Mutating a minibinder against a cupin domain-containing protein

The target is a cupin domain-containing protein: MTVRKVTDFINGWFIGNFEPTMLKTSAFEASIKNYQSGAEENKHLHKVAEEITVVINGVVSFNDIIFKSGDIIHVSAGEIVKFRCLEKATTVVIKIPCVKGDKYEVNSS

The starting design is a 70-residue minibinder: GPIALYYSEEDGKYFDISNNEPVEVPDYVSKELVEEINGVRLYKYTLEDGSELFVFYDKDGNVLVAVLER

Co-folded model of the target and the binder:
């Protein structure tokens, strides 16, 4: 049994076609994310990959829709999303497939 | 390609997250702990048909999400 910390990986991504990784594959990428209240990501989309987020604890929003523990958010390829952390949160994030350079930020007001 | 799944305890089945349709998952022939991070455990199951199922468990052993790679 090998035990690692999420901080050993870039942005919590511990599976995918990159280094460091626990399992090198292009089939999907997986991460565990820890957010403080008030954290946010710029409005963006993925052209190829779909993204699945499972909220483990805390409260987050995607496009101002609020989600909490046990909720699963599916974002299709091409779908524009804005993420905010409302209460300190942990999530599991899966992207299928694992594609380098697939995140495109969107200008917005 | 790979399929993201959730598990319904009530139905005893995996469902495709994208369309909520049930997905048949064969019995496994082996399992391997891939990693444990922040109480989340990832197991890789090799299934009878040669496909692989990656299952993320919470600290209580509940299925959070799975990925089926055929």
């Amino acid at each position: 049994m090998t035990v690692r910390k999420v901080t050993d990986f870039i942005n919590g991504w511990f599976i995918g076609n990159f280094e460091p990784t626990m399992l090198k594959t292009s089939a999907f990428e997986a991460s565990i994310k820890n957010y403080q209240s008030g954290a946010e990501e710029n409005k963006h989309l993925h052209k190829v990959a779909e993204e699945i987020t499972v909220v483990i604890n805390g409260v987050v929003s995607f496009n101002d829709i609020i989600f909490k523990s046990g909720d699963i958010i599916h974002v299709s390829a091409g779908e524009i999303v804005k993420f905010r952390c409302l209460e300190k949160a942990t999530t599991v994030v899966i992207k299928i497939p694992c594609v380098k350079g697939d995140k495109y930020e969107v200008n917005s007001s | 390609g790979p399929i993201a799944l959730y598990y319904s305890e009530e139905d005893g089945k995996y469902f495709d997250i994208s369309n909520n349709e049930p997905v048949e998952v064969p019995d496994y022939v082996s399992k391997e702990l891939v990693e444990e991070i922040n109480g989340v455990r990832l197991y890789k199951y090799t299934l009878e048909d040669g496909s692989e199922l990656f299952v993320f468990y919470d600290k209580d052993g509940n299925v959070l999400v799975a990925v089926l790679e055929r």

All structures and outcomes here are computed predictions, not measurements, and real binding may differ.

The first mutant changes L to M at position 64 of the binder, where leucine rests against target V54 and I56. With this mutation, the complex is predicted to be less stable. The model cannot place the mutant reliably, so it is only a guess that branched leucine fits better than flexible methionine. The starting sequence remains the working design.

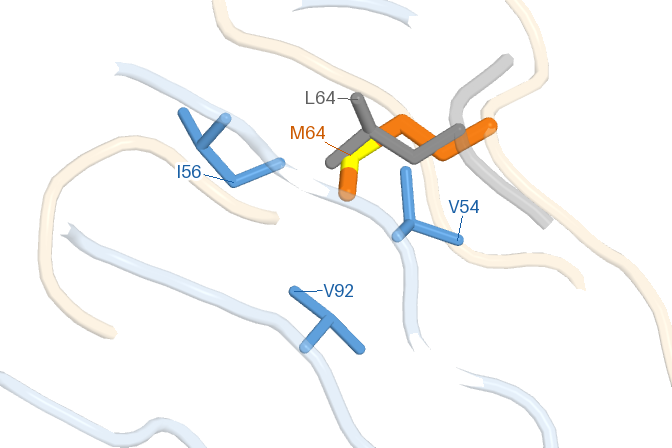
L to M at binder position 64, with the old side chain in gray, the new one in orange and target V54, I56 and V92 in blue. Dashes in these pictures mark polar contacts in a single prediction; a bond that most other predictions lack is treated as absent in the text.

Next come I to E at position 3 and N to D at position 38. Binder I3 grazes target I96, while N38, in a loop, grazes target I32 and N34. The mutant is expected to outperform the working design, and both mutations are kept. E3 stays peripheral, but D38 hydrogen bonds to target N34. A carboxylate is a good acceptor for an amide, which may explain the gain, though neither mutation is tested alone.

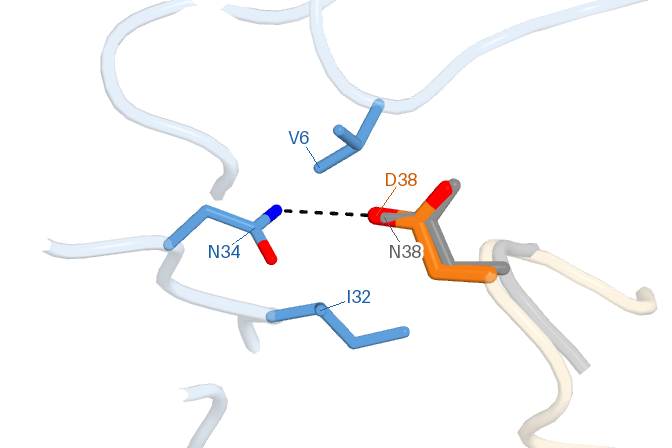
N to D at position 38, beside target V6, I32 and N34.

A triple mutant combines V to I at position 34, E to F at position 35 and E to V at position 69. These strand residues only brush the target: V34 at M22, E35 at R4 and M22, and E69 at A27. The mutations boost predicted affinity, and all three carry forward. I34 just reaches target T2, while F35 settles against target F14, I15 and M22, and V69 against target A27 and F28. Replacing charges with nonpolar groups at these greasy patches probably helps, though the credit cannot be divided.

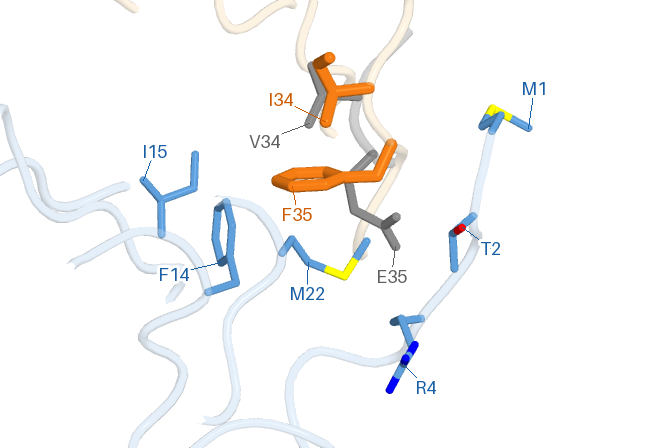
E to F at position 35 and V to I at position 34, with target M1, T2, R4, F14, I15 and M22.

S to D at position 18 alters a loop serine in light contact with target E50 and H74. This leaves the binder's modelled hold much looser. D18 hydrogen bonds to H74, but it also brings a negative charge close to E50, and the repulsion likely outweighs the new bond.

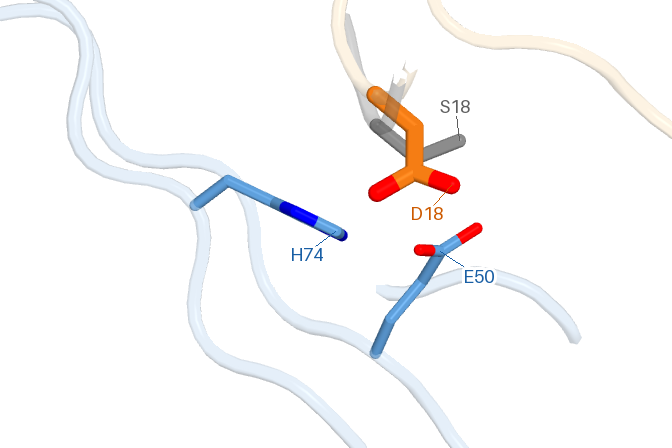
S to D at position 18, near target E50 and H74.

Another mutant carries A to M at position 4, Y to M at position 6 and I to V at position 17. Binder A4 sits on target I52, Y6 skims target I72, and I17 covers target I52, I72 and H74. The resulting complex is predicted to be far less stable. M4 reaches target I52, I94 and I96, and M6 presses on I72, but V17 keeps only I52, and binder L33, F35 and I37 each lose some contact. The added bulk may shift the binder out of its seat.

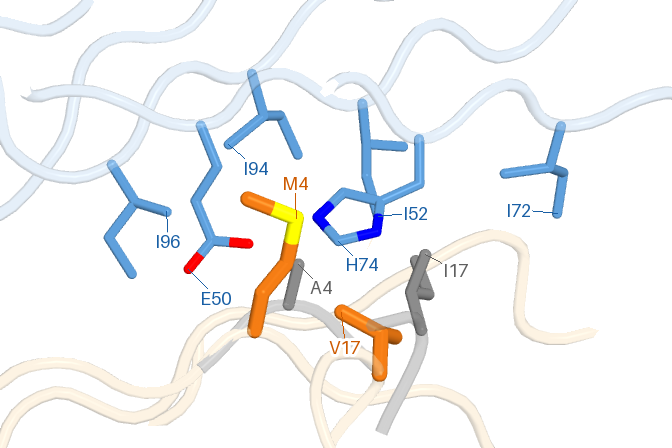
A to M at position 4 and I to V at position 17, with target I52, I72, H74, I94 and I96.

D to W at position 38 replaces the aspartate that touches target V6 and bonds to target N34. The working design is expected to remain the better binder by far. Tryptophan spreads over target V6, I32 and N34, but the hydrogen bond disappears and packing elsewhere rearranges. This loop seems to suit a small acidic residue better than a large ring.

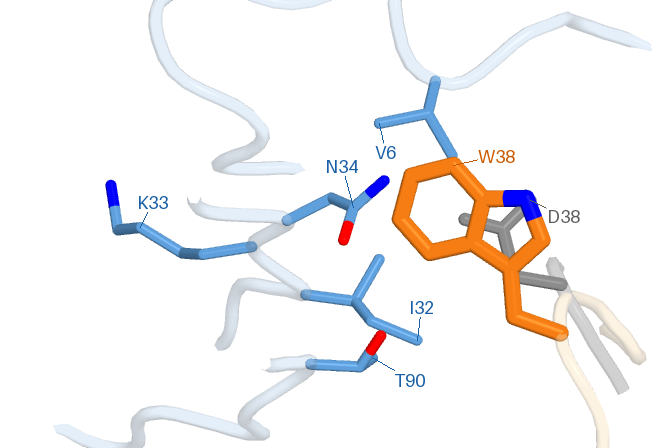
D to W at position 38, against target V6, I32 and N34.

Now take I to L at position 17 with F to W at position 35. Binder I17 contacts target I52, I72 and H74, and F35 contacts target F14, I15 and M22. The pair compromises predicted affinity. L17 loses H74, while W35 bonds to the backbone of target R4 and lies against V6, F9 and F14. Giving up H74, I15 and M22 may cost more than these contacts return.

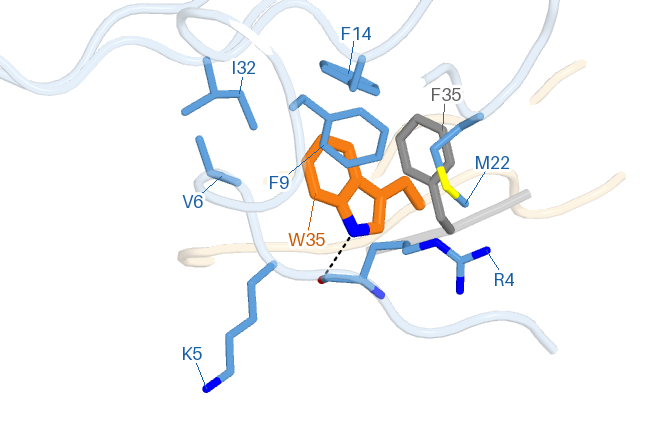
F to W at position 35, among target R4, V6, F9, F14 and M22.

The next mutant has I to V at position 17, F to R at position 56 and L to V at position 64. Binder I17 lies on target I52, I72 and H74, F56 on target F14, A30 and I94, and L64 on target V54 and I56. The computed grip becomes far weaker. No dependable bound structure emerges, but a charge in the nonpolar site of F56 is a likely problem, and the shorter valines may add to it.

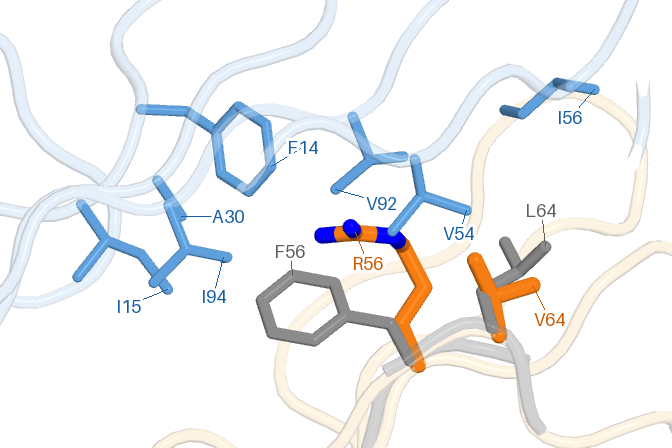
F to R at position 56 and L to V at position 64, overlaid on the earlier design's pose, with target F14, A30, V54, I56 and I94.

A to T at position 4 changes only the small strand residue facing target I52. With threonine there, the complex is predicted to be much less stable. The binder's placement is uncertain, so contacts offer no explanation. Together with the earlier methionine mutant, this suggests there is little room here.

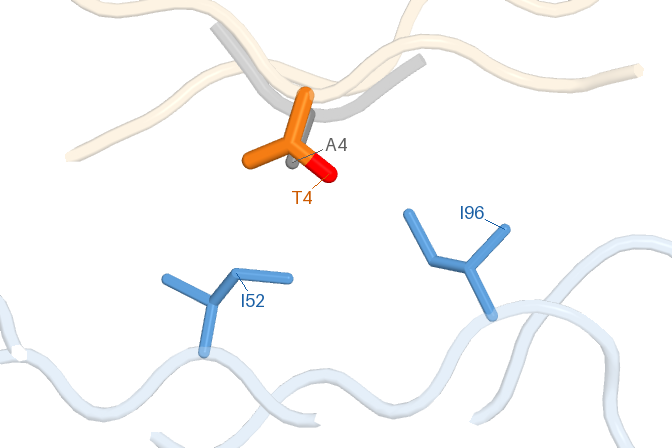
A to T at position 4, beside target I52 and I96.

L to T at position 42 alters a strand leucine that only skims target I15. This mutant is expected to bind better than the working design and takes its place. T42 makes just glancing contact with target F14 and I15, which does not explain the gain.

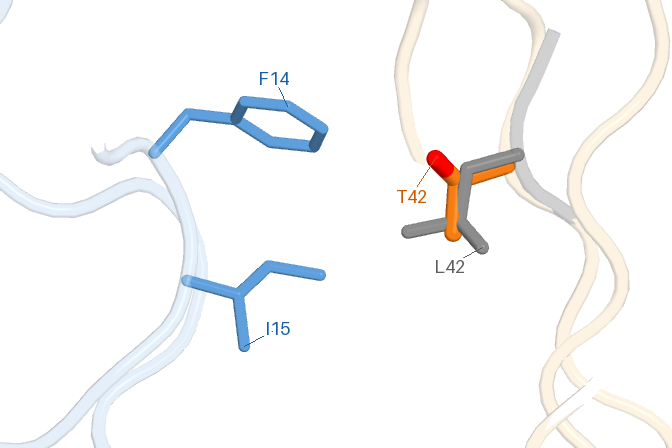
L to T at position 42, near target F14 and I15.

Three arginines arrive together: P to R at position 2, F to R at position 54 and F to R at position 56. Binder P2 meets target A27 and I96, F54 meets target L23 and F28, and F56 now spans target F14, I15, F28, A30 and I94. Predicted affinity falls sharply, and the model finds no convincing way to dock the mutant. All three sites are nonpolar, so burying charges there is probably costly.

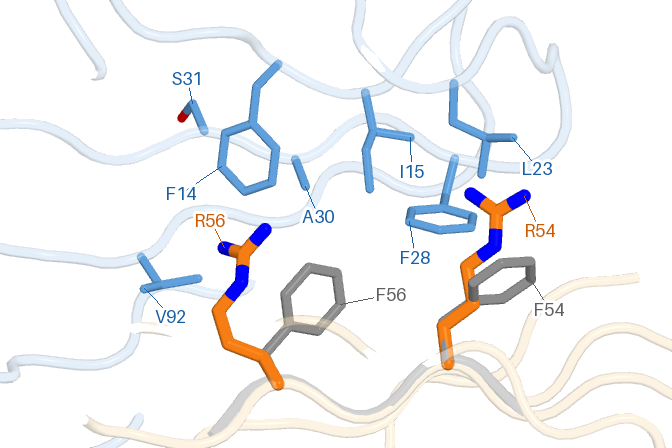
F to R at positions 54 and 56, overlaid on the earlier design's pose, with target F14, I15, L23, F28 and A30.

V to F at position 69 enlarges the residue resting on target A27 and F28. The binder's predicted hold loosens greatly. F69 touches the same pair, while binder V67 loses target I94. The ring seems to disturb its neighbor without finding a new partner.

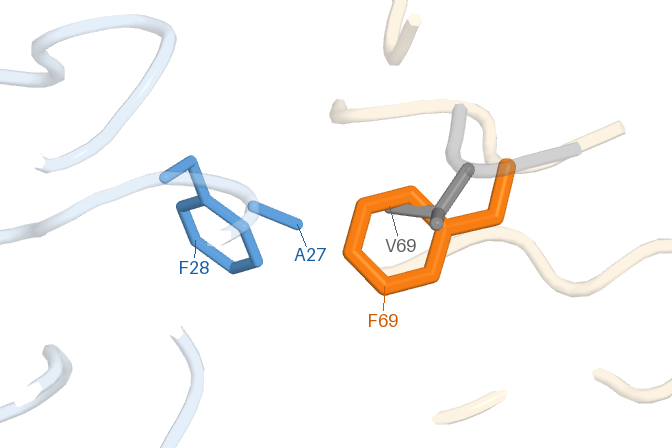
V to F at position 69, against target A27 and F28.

Another mutant restores three starting residues: F to E at position 35, D to N at position 38 and T to L at position 42. In the current model, F35 covers target T2, F14, I15 and M22, and T42 brushes F14 and I15. D38 lies against target K5 and V6, bonds to the V6 backbone and pairs backbone to backbone with target R4. The reverted complex is predicted to be far less stable. E35 bonds to the R4 backbone but keeps only M22 of its former partners, N38 loses the hydrogen bonds, and L42 sits more firmly on F14 and I15. The losses at 35 and 38 plausibly add to the cost of leucine at 42.

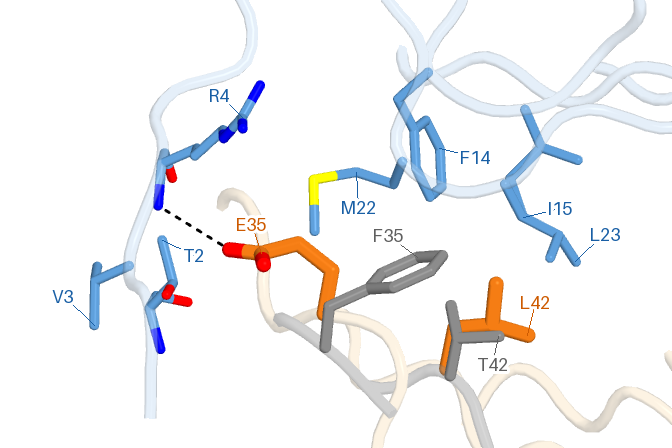
F to E at position 35 and T to L at position 42, with target T2, R4, F14, I15 and M22.

V to Y at position 67 replaces a strand valine lying against target F28 and I94. The working design is expected to bind much better than this mutant. Y67 bonds to the backbone of target A27 and touches F28 and I96, while binder P2 loses both A27 and I96. Tyrosine appears to crowd the proline out.

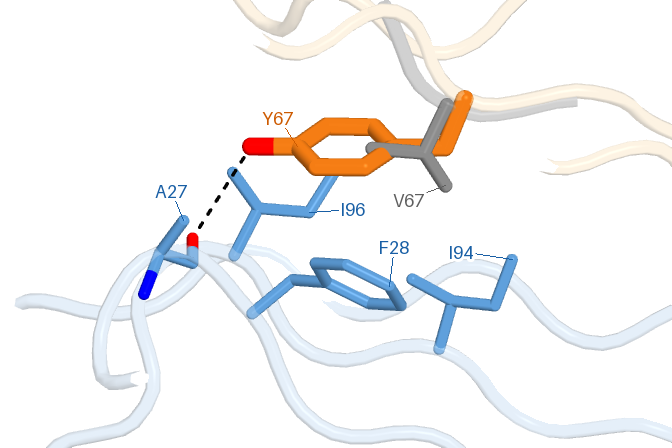
V to Y at position 67, among target A27, F28, I94 and I96.

L to D at position 64 revisits the leucine on target V54 and I56. The mutation severely reduces computed affinity. D64 retains only V54, and a short, charged side chain probably pays heavily for shedding water against this nonpolar surface.

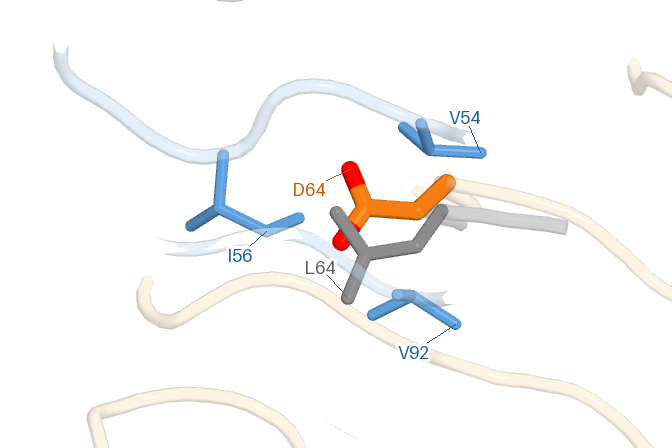
L to D at position 64, beside target V54, I56 and V92.

F to Y at position 54 comes with V to F at position 65. Binder F54 contacts target L23 and F28, and V65 contacts target V54 and I94. The modelled hold ends up much looser. Y54 keeps its partners and F65 adds target V92, but binder F56 loses target A30 and I94, and binder V67 also loses I94. Crowding by F65 is plausible, though the new hydroxyl at 54 may contribute.

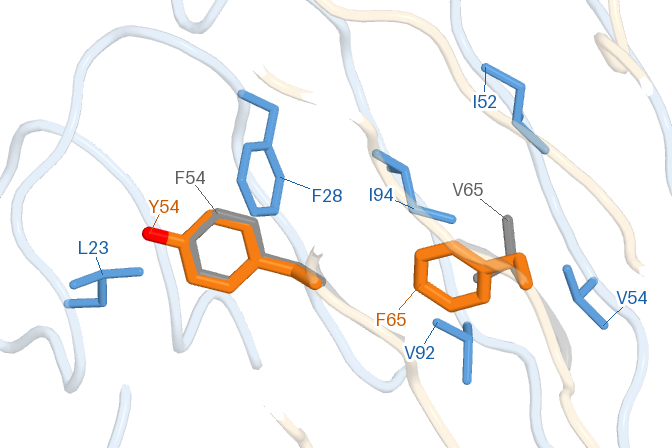
V to F at position 65 and F to Y at position 54, with target L23, F28, V54, V92 and I94.

Next are P to R at position 2, I to R at position 17 and L to E at position 64. Binder P2 touches target A27 and I96, I17 touches target I52, I72 and H74, and L64 touches target V54 and I56. With these mutations, the complex is predicted to be far less stable. There is no trustworthy arrangement to inspect, but charges likely suit these mostly hydrophobic patches poorly.

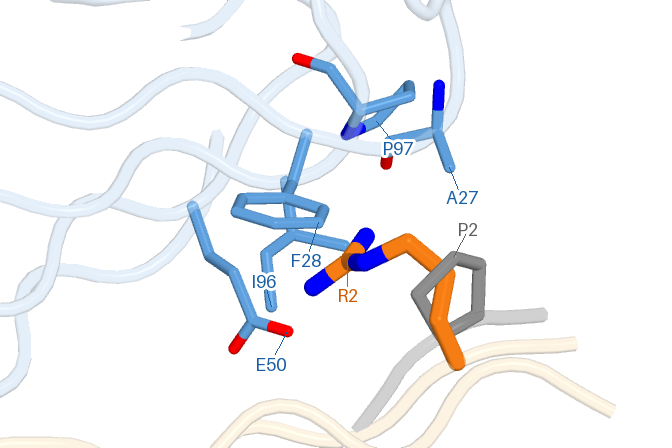
P to R at position 2, overlaid on the earlier design's pose, near target A27, F28, E50 and I96.

I to Q at position 34 is paired with V to W at position 67. Binder I34 grazes target M1 and T2, while V67 sits on target F28 and I94. The working design is expected to be much the stronger binder. The mutant's position on the target is unresolved, but the tyrosine result suggests that tryptophan is also too large at 67.

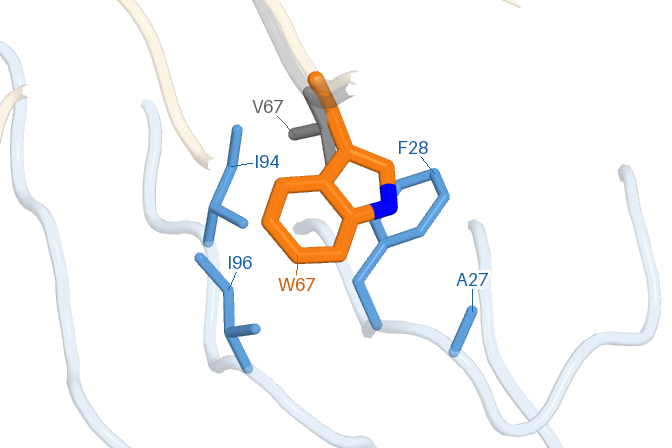
V to W at position 67, with target A27, F28, I94 and I96.

The best design overall carries E3, I34, F35, D38, T42 and V69, and is predicted to bind far better than the start, with a confidently modelled interface: GPEALYYSEEDGKYFDISNNEPVEVPDYVSKELIFEIDGVRTYKYTLEDGSELFVFYDKDGNVLVAVLVR

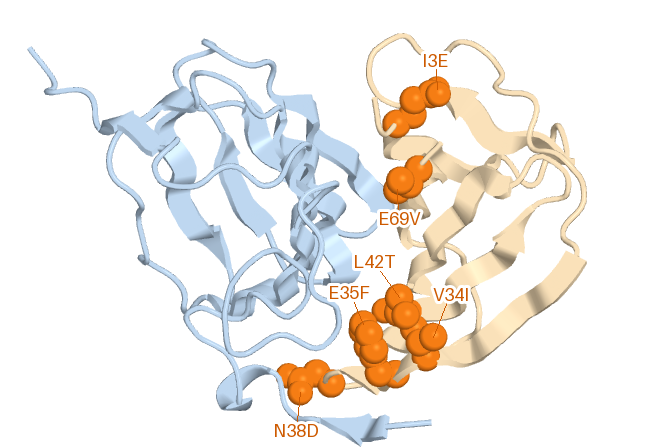
The final complex, with the target in pale blue, the binder in pale orange and side chains that differ from the start as orange spheres.

Against this target, the predictions favor a mostly hydrophobic sheet with carefully sized side chains. Phenylalanines at binder positions 35, 54 and 56 cover the surface around target F14, I15, M22, L23 and F28, with binder I37 and V40 reaching target I32. Binder I17 and L64 supply branched aliphatic contacts around target I52, I72, V54 and I56. Binder P2, A4, V65, V67 and V69 appear best kept compact and nonpolar. At the edge, binder E36 and D38 hydrogen bond to the target backbone at T2, R4 and V6. Threonine is favored over leucine at 42, for unclear reasons.

The predictions disfavor charges on the hydrophobic face, an acid at binder position 18 beside target E50, and large rings at binder positions 38, 67, 69 and probably 65. A bigger side chain often gains contacts of its own while its neighbors lose theirs, so judge each mutation across the whole interface.